Q: What is the target?

A: A lipocalin family protein from Yeosuana sp. MJ-SS3, or possibly one domain of it.

Q: Here is the target sequence: MITKALNLKPKRVILLATLFMLVINCSKDDSLNNGKDDLSVQNLEKILGIWTFKASTTNGVADVILDPCRLLFNINFESTYASIQEYSGDNCSTIQSTSEDYSINRNTLKVGDFTAEIITLNTSTLIIKYNEGSDAKTELYLK

And the starting design, a 64-residue minibinder: EEFLARYYSPETLDALIEMIEASGNYSDDDLAENLARMLGFREDDGDPDDFYEYLREYRRRRRR

Predicted complex (target, then binder):
């Protein structure tokens, strides 16, 4: 169920040169300032640990949490990968864990194929923003 | 006011408010409605209008 929402299945079979158009992204070559790199390093340090979903909005409206197991959803950012725990079933006893590579470039967070903007990241609070189709999504995670 | 203290610290409440504002929702009434949804408004918390008014006053004092 949630796999379609997160779109965690990679499609690496079709890795033609078209996917490498991002390799020729020249817009980075003039922005190699240490300040920007420092922000990426700071965010990578701050994001380490277990972040638990608390709330979200869609287009400015609080999402109704129909499945209370969603409040157990967490992402554990380790040094080289992120592990994602999804809970479901009676008493939230079914646990699915997946691992994804992640990266942070300034305020852009990528976890597998998922991309979001970091709005707030400190020792206790992670707020991200992303688009899902035509919907603007904002999510709050707490440590 | 007491269910806010029962559920979240001031830092957590501020984080929820920040998330709602980041989503583009700036109306005080919409903010209070969104917070009530997120905090799990309960029937024993009384009239929701009292909750909304409390949140508006809390936010005003916090903004300075």
């Amino acid at each position: 169920m949630i796999t379609k929402a997160l779109n965690l299945k990679p499609k690496r079979v079709i890795l033609l040169a078209t996917l490498f158009m991002l390799v020729i992204n020249c817009s980075k070559d003039d922005s190699l300032n240490n300040g920007k790199d420092d922000l990426s390093v700071q965010n990578l340090e701050k994001i380490l640990g277990i972040w638990t979903f608390k709330a979200s909005t869609t287009n400015g409206v609080a999402d109704v949490i129909l499945d209370p197991c969603r409040l157990l959803f967490n992402i554990n950012f380790e040094s080289t990968y992120a592990s994602i725990q999804e809970y479901s079933g009676d008493n939230c006893s079914t646990i699915q864990s997946t691992s994804e590579d992640y990266s942070i470039n300034r305020n852009t967070l990528k976890v597998g194929d998922f991309t979001a903007e970091i709005i707030t990241l400190n020792t206790s609070t992670l707020i991200i923003k992303y688009n899902e189709g035509s919907d603007a999504k904002t999510e709050l995670y707490l440590k | 006011e007491e269910f806010l203290a029962r559920y979240y610290s001031p830092e957590t409440l501020d984080a929820l408010i920040e998330m709602i504002e980041a989503s583009g929702n700036y109306s005080d009434d919409d903010l209070a409605e969104n917070l009530a949804r997120m905090l799990g408004f309960r029937e024993d918390d009384g009239d929701p209008d009292d909750f909304y008014e409390y949140l508006r006053e809390y936010r005003r004092r916090r903004r300075r």

Which site are we discussing?

A: A patch of target strands covering K54 to T57, I119, T120, T125, I127, K129, T138 to L140 and L142, together with loop residues G60, V61, A62 and V64. All structures and binding effects here are computed, not measured. Each trial mutates the binder and is compared with the parent sequence, meaning the best design so far.

Q: In the first trial, is E18W a neutral change for binding?

A: No, it's predicted to be detrimental. A charged residue in helix 2 becomes a bulky aromatic. Neither the starting design nor this variant is placed reliably on the target, so no contact explains the decline.

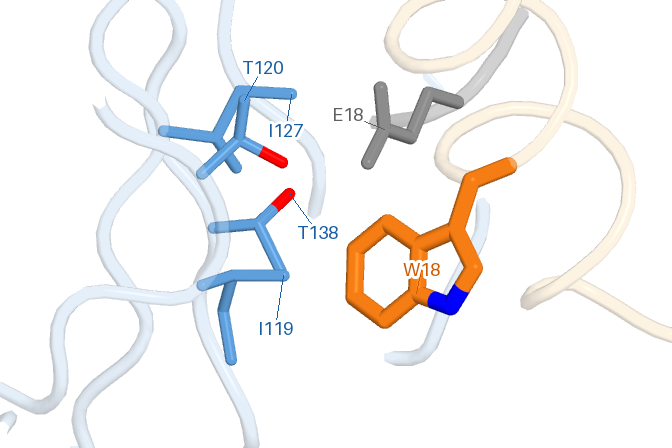
E18W near target I119, T120, I127 and T138, with the old side chain gray, the new one orange and target residues blue. These views use one predicted model apiece and draw its polar contacts as dashes; the text counts only contacts that most of the models share.

Q: Would the M19A/N25H variant outcompete the parent sequence for the target?

A: No, it would be expected to lose. It removes a long hydrophobic side chain from helix 2 and puts histidine in the following loop. The binding position stays uncertain, and neither mutation can be singled out.

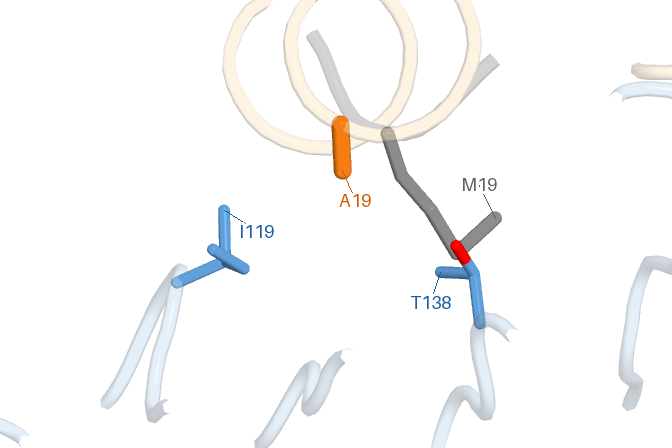
M19A near target I119 and T138, with the old binder laid onto the new pose.

Q: Does E18R/R37N strengthen or weaken the complex?

A: Neither, in the prediction. Reversing a charge in helix 2 and removing one from helix 3 leaves the binder without a well-defined position, so the parent sequence stays.

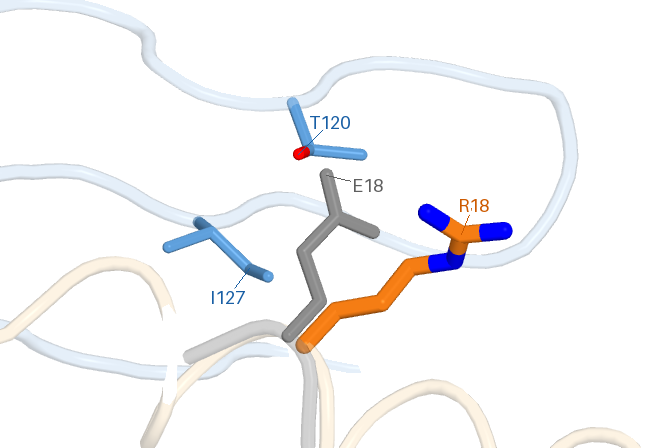
E18R beside target T120 and I127.

Q: What does L16F do to the strength of the complex?

A: Nothing notable is predicted. An aromatic ring replaces leucine in helix 2, but that alone doesn't settle the binder onto the target.

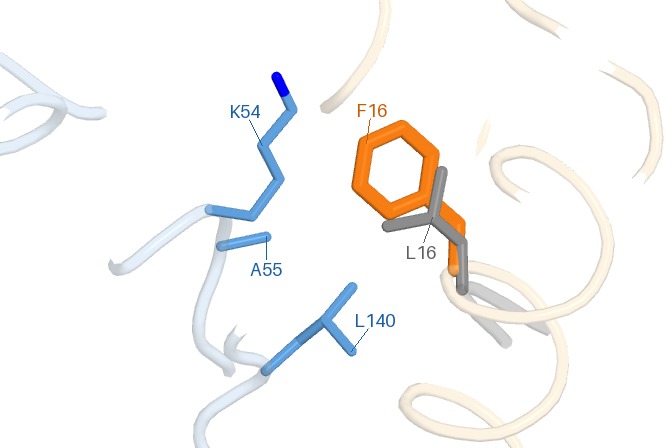
L16F with target K54, A55 and L140.

Q: If the binder carried L16P/E18S, would its binding get stronger?

A: No, it would be expected to weaken. There are no dependable contacts to compare. Proline lacks the backbone NH that a helix needs and may disrupt helix 2, though its effect isn't separated from the serine's.

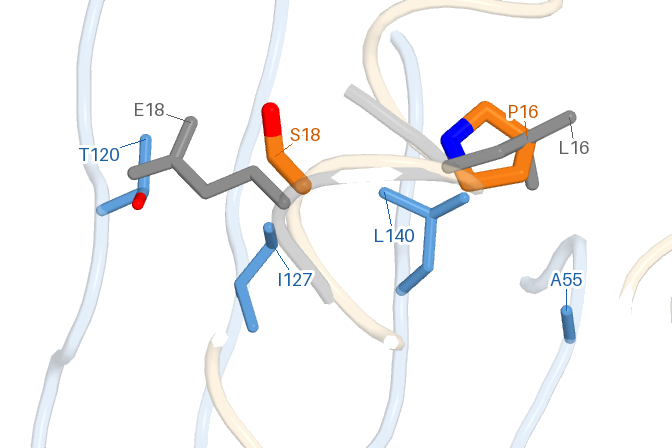
L16P/E18S near target A55, T120, I127 and L140.

Q: Is L16Y/S23A/R64Q neutral as far as binding goes?

A: No, it's predicted to be beneficial, and it becomes the parent sequence. The binder now has a well-defined position. In helix 2, Y16 rests against target A55 and L140, and A23 against target T57. Q64, at the binder's tail, makes no lasting contact. A ring and a small methyl group plausibly suit these largely nonpolar surfaces, but the credit belongs to the mutations as a set.

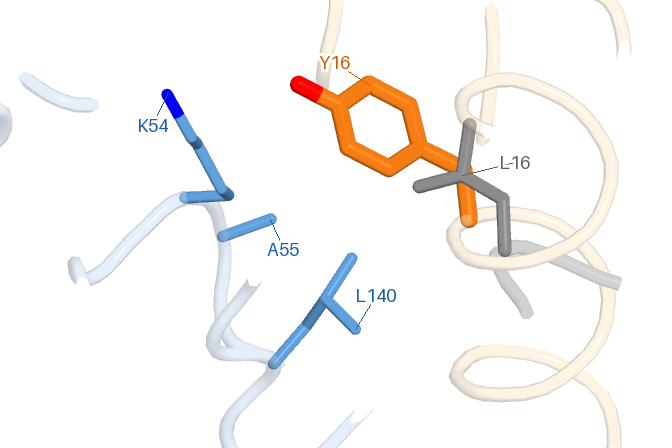
L16Y with target K54, A55 and L140.

Q: Would A15L/M19N/A22L outcompete this parent sequence?

A: No, it's expected to lose by a wide margin, and the binder's placement becomes unreliable. All three positions are in helix 2. In the parent sequence, A15 touches target L140, A22 grazes target I119, I127 and K129, and M19 spreads across target A55, S56, I127 and T138 to L140. Asparagine is probably too short and polar to stand in for methionine, and the leucines may crowd a close fit. Any of these could contribute.

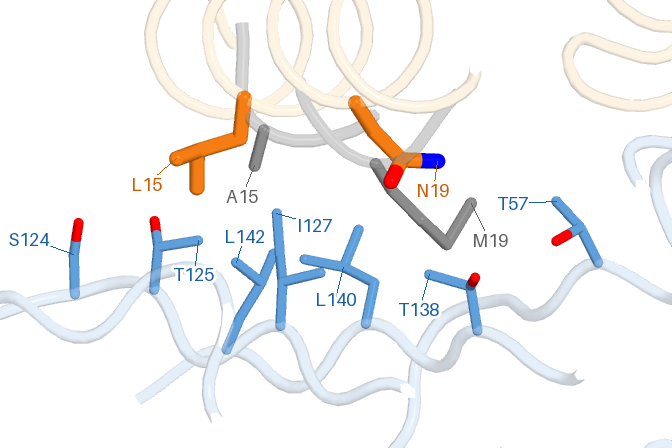
A15L and M19N near target T57, I127, T138 and L140, with the variant laid onto the earlier design's pose.

Q: Does N34L strengthen or weaken the complex?

A: It weakens the modelled complex, which no longer has a clear arrangement. Binder N34, in helix 3, lies against target A62 and hydrogen-bonds to the backbone of target G60 and A62. Leucine is similar in size, but its side chain cannot hydrogen-bond, which suggests this loop needs a polar partner.

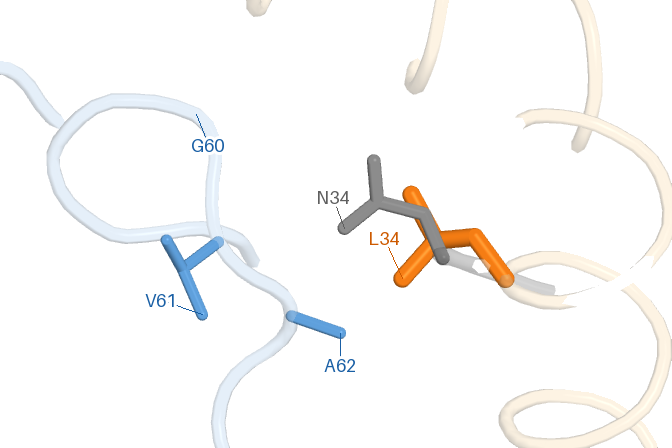
N34L beside target G60, V61 and A62.

Q: What does E18I/N25Q/R37G do to the strength of the complex?

A: It's predicted to weaken it, leaving the binding position uncertain. In the parent sequence, E18 hydrogen-bonds to target T120 and touches target I127, N25 bonds to the backbone of target G60, and R37 lies along target V61, A62 and V64. Isoleucine gives up the polar group, glutamine changes the amide's reach, and glycine removes a side chain while loosening a helix. Their shares can't be separated.

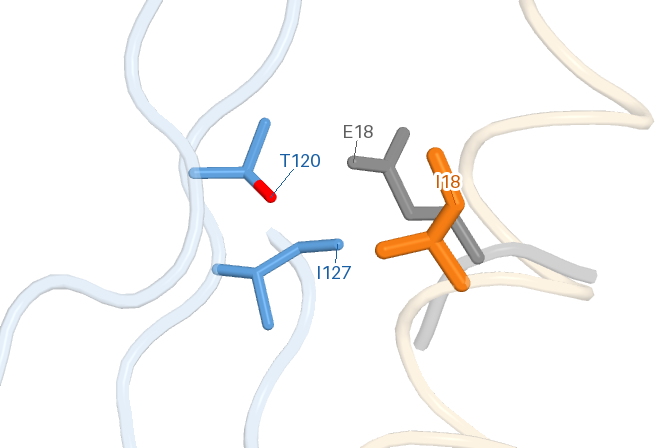
E18I next to target T120 and I127.

Q: If the binder carried I20L, would it bind more strongly?

A: Yes, the prediction is stronger binding, and I20L is carried forward. I20 in helix 2 has no steady contact with the target, whereas L20 just brushes target T57. Binder R37 also gains a hydrogen bond to the backbone of target A62. Leucine favors helices more than isoleucine does, so the benefit may come from how the binder seats itself.

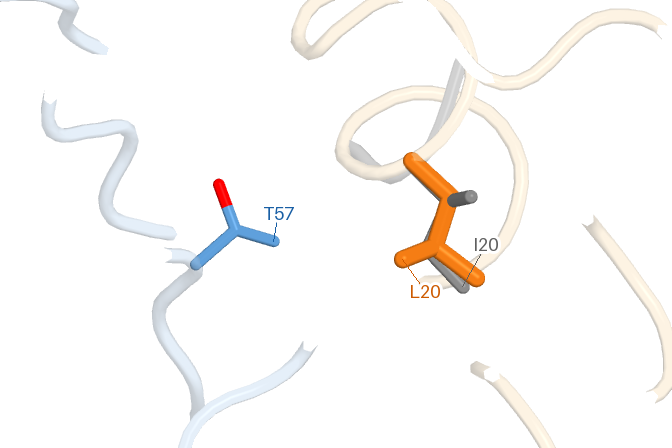
L20 replacing I20 near target T57.

Q: Is L35A/R37S/L39I a neutral change?

A: No, it's computed to be detrimental, with no trustworthy placement. In helix 3, serine probably cannot match R37's reach along target V61, A62 and V64 or its bond to the A62 backbone. L35 and L39 make no sustained target contact, but changing them could disturb the binder's own fold.

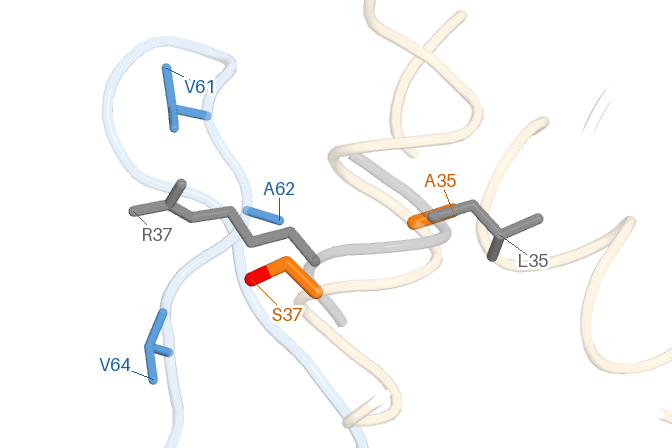
L35A and R37S near target V61, A62 and V64, with the variant laid onto the earlier design's pose.

Q: Would L20S/A22L/N34F outcompete the parent sequence?

A: No, it would be expected to lose badly, and its position is unresolved. In the parent sequence, L20 skims target T57, the backbone of A22 bonds to target K129, and N34 bonds to the backbone of target A62. Phenylalanine cannot supply that last bond, serine sheds hydrophobic bulk, and leucine may obstruct the approach to K129. A22L appears in both large declines, but never alone.

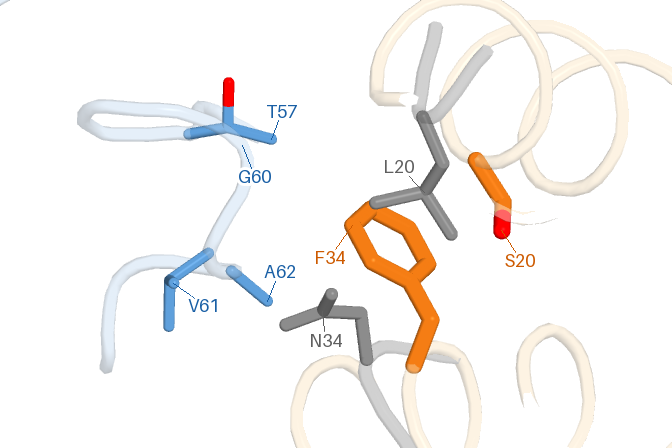
L20S and N34F with target T57, G60, V61 and A62.

Q: Does N34Q strengthen or weaken the complex?

A: The prediction says neither, so it isn't adopted. The longer amide keeps the hydrogen bond to the backbone of target A62 but loses asparagine's snug contact there. Binder Y26 takes over from N25 in bonding to target G60. Binder A23 gains contact with target T138 as M19 loses it, and R37 lets go of target V61. These exchanges appear to balance.

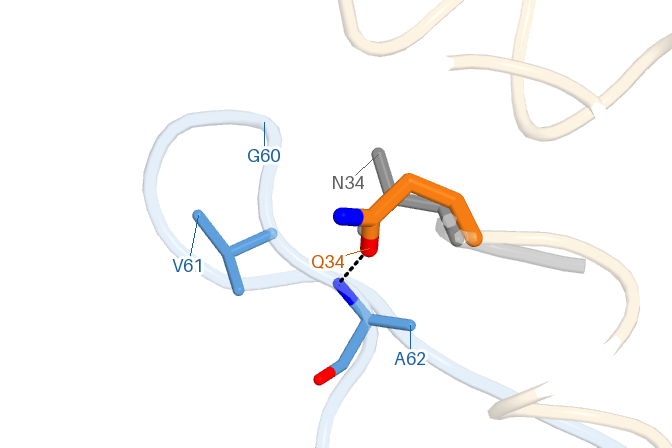
N34Q alongside target G60, V61 and A62.

Q: What does M38A do to the strength of the complex?

A: It greatly strengthens the modelled complex and gives a new parent sequence. M38 in helix 3 presses against target A55, while A38 only grazes target A55 and A62. Binder E18 also loses its contacts with target T120 and I127. Those losses don't explain the gain, but one possibility is that methionine is too bulky here and alanine lets the helices settle better.

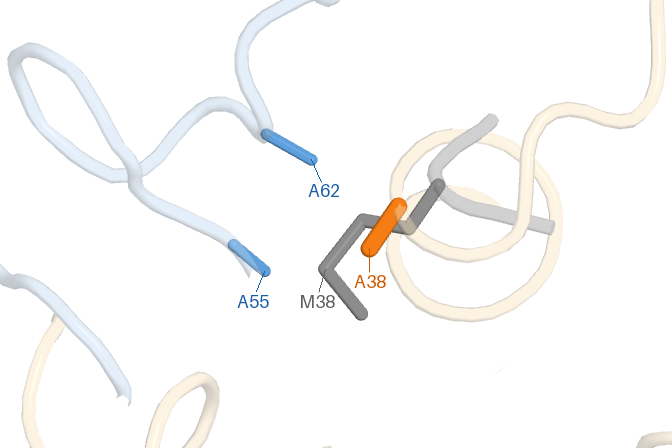
M38A near target A55 and A62.

Q: If the binder carried E33R/N34Q, would binding get stronger?

A: No, it's predicted to weaken. Position 33 in helix 3 makes no stable target contact with either charge. Q34 keeps the bond to the backbone of target A62 without the close fit. Binder E18 regains target T120 and I127, but N25 loses its bond to target G60 and R37 loses target V61. The looser hold on the loop may be the cost.

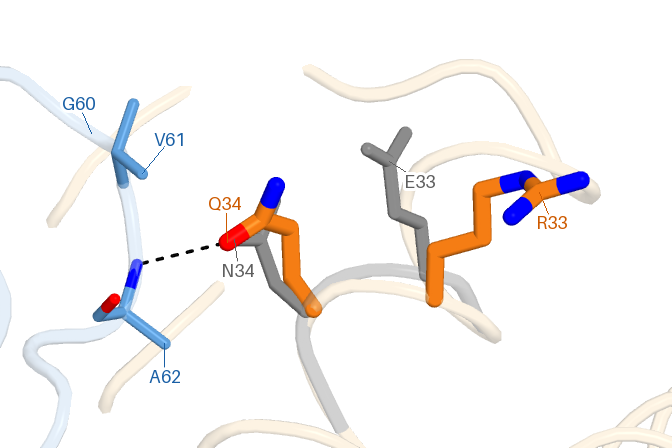
E33R/N34Q near target G60, V61 and A62.

Q: Is N34Q alone neutral, now that the parent sequence carries M38A?

A: No, here it's predicted to be detrimental. Again Q34 keeps its bond to target A62 but fits less closely, binder Y26 replaces N25 at target G60, and R37 loses target V61. The same mutation was neutral earlier, so its effect seems to depend on the surrounding sequence. It also shows that E33R isn't needed for a decline.

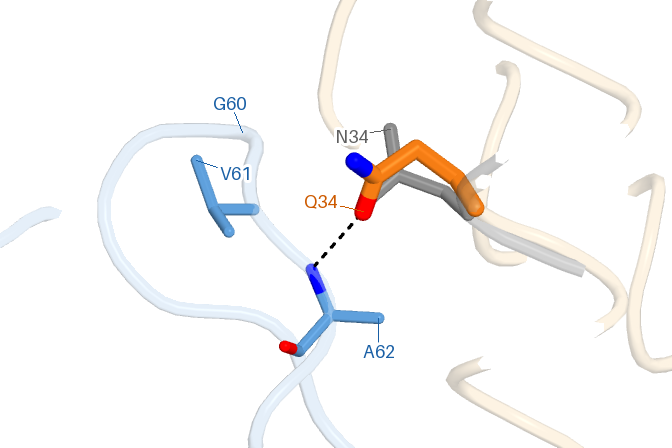
N34Q with target loop residues G60, V61 and A62.

Q: Would N34Q/L55V outcompete the parent sequence?

A: Yes, it would be expected to, and both mutations are kept. Q34 bonds to the backbone of target A62 and Y26 replaces N25 at target G60, but this time R37 stays against target V61. Binder position 55, in helix 4, has no steady target contact as leucine or valine. Since N34Q alone loses, L55V appears to make the difference, perhaps by adjusting the binder's internal packing. It isn't tried without Q34.

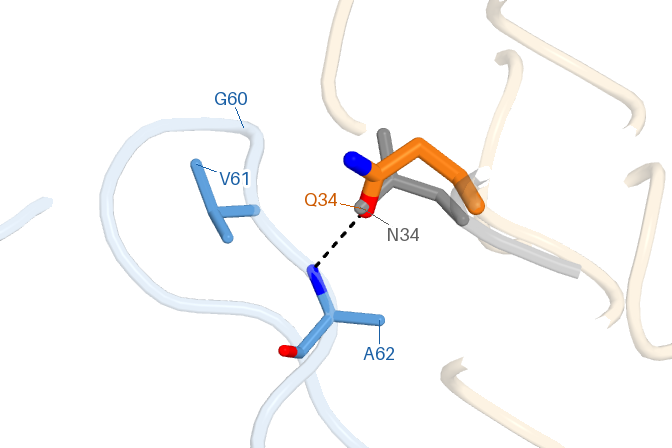
N34Q, from N34Q/L55V, beside target G60, V61 and A62.

Q: Which design is best overall?

A: That one, which carries L16Y/I20L/S23A/N34Q/M38A/L55V/R64Q. It has a confidently modelled interface and far better predicted binding than the start.

Its sequence is: EEFLARYYSPETLDAYIEMLEAAGNYSDDDLAEQLARALGFREDDGDPDDFYEYVREYRRRRRQ

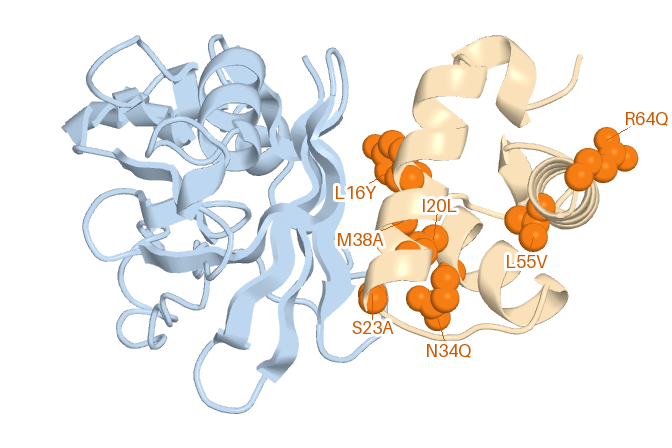
The whole final complex, with the target pale blue, the binder pale orange and side chains that differ from the start as orange spheres.

Q: What does this target want from a binder?

A: On the strands, the predictions favor a mostly nonpolar helix face. Binder M19 is its center, reaching target A55 to T57, I127 and T138 to L140. Y16 covers target A55 and L140, while small residues sit close: A15 at target L140, A23 at target T57, and A22 with its backbone bonded to target K129. E18 touches target I127, but its bond to target T120 seems dispensable.

At the target's loop, they favor hydrogen bonds to the backbone: binder N25 or Y26 to G60, and an amide at 34 and the long R37 to A62, with R37 also resting on target V61. The best-isolated gains come from alanine at binder position 38 and leucine at 20. Glutamine at 34 comes out ahead only alongside V55.

The predictions argue against a hydrophobic side chain at binder position 34 and methionine's bulk at 38. Less firmly, because these mutations come only in combinations, they discourage shortening M19 or R37, enlarging A15 or A22, and putting proline in helix 2.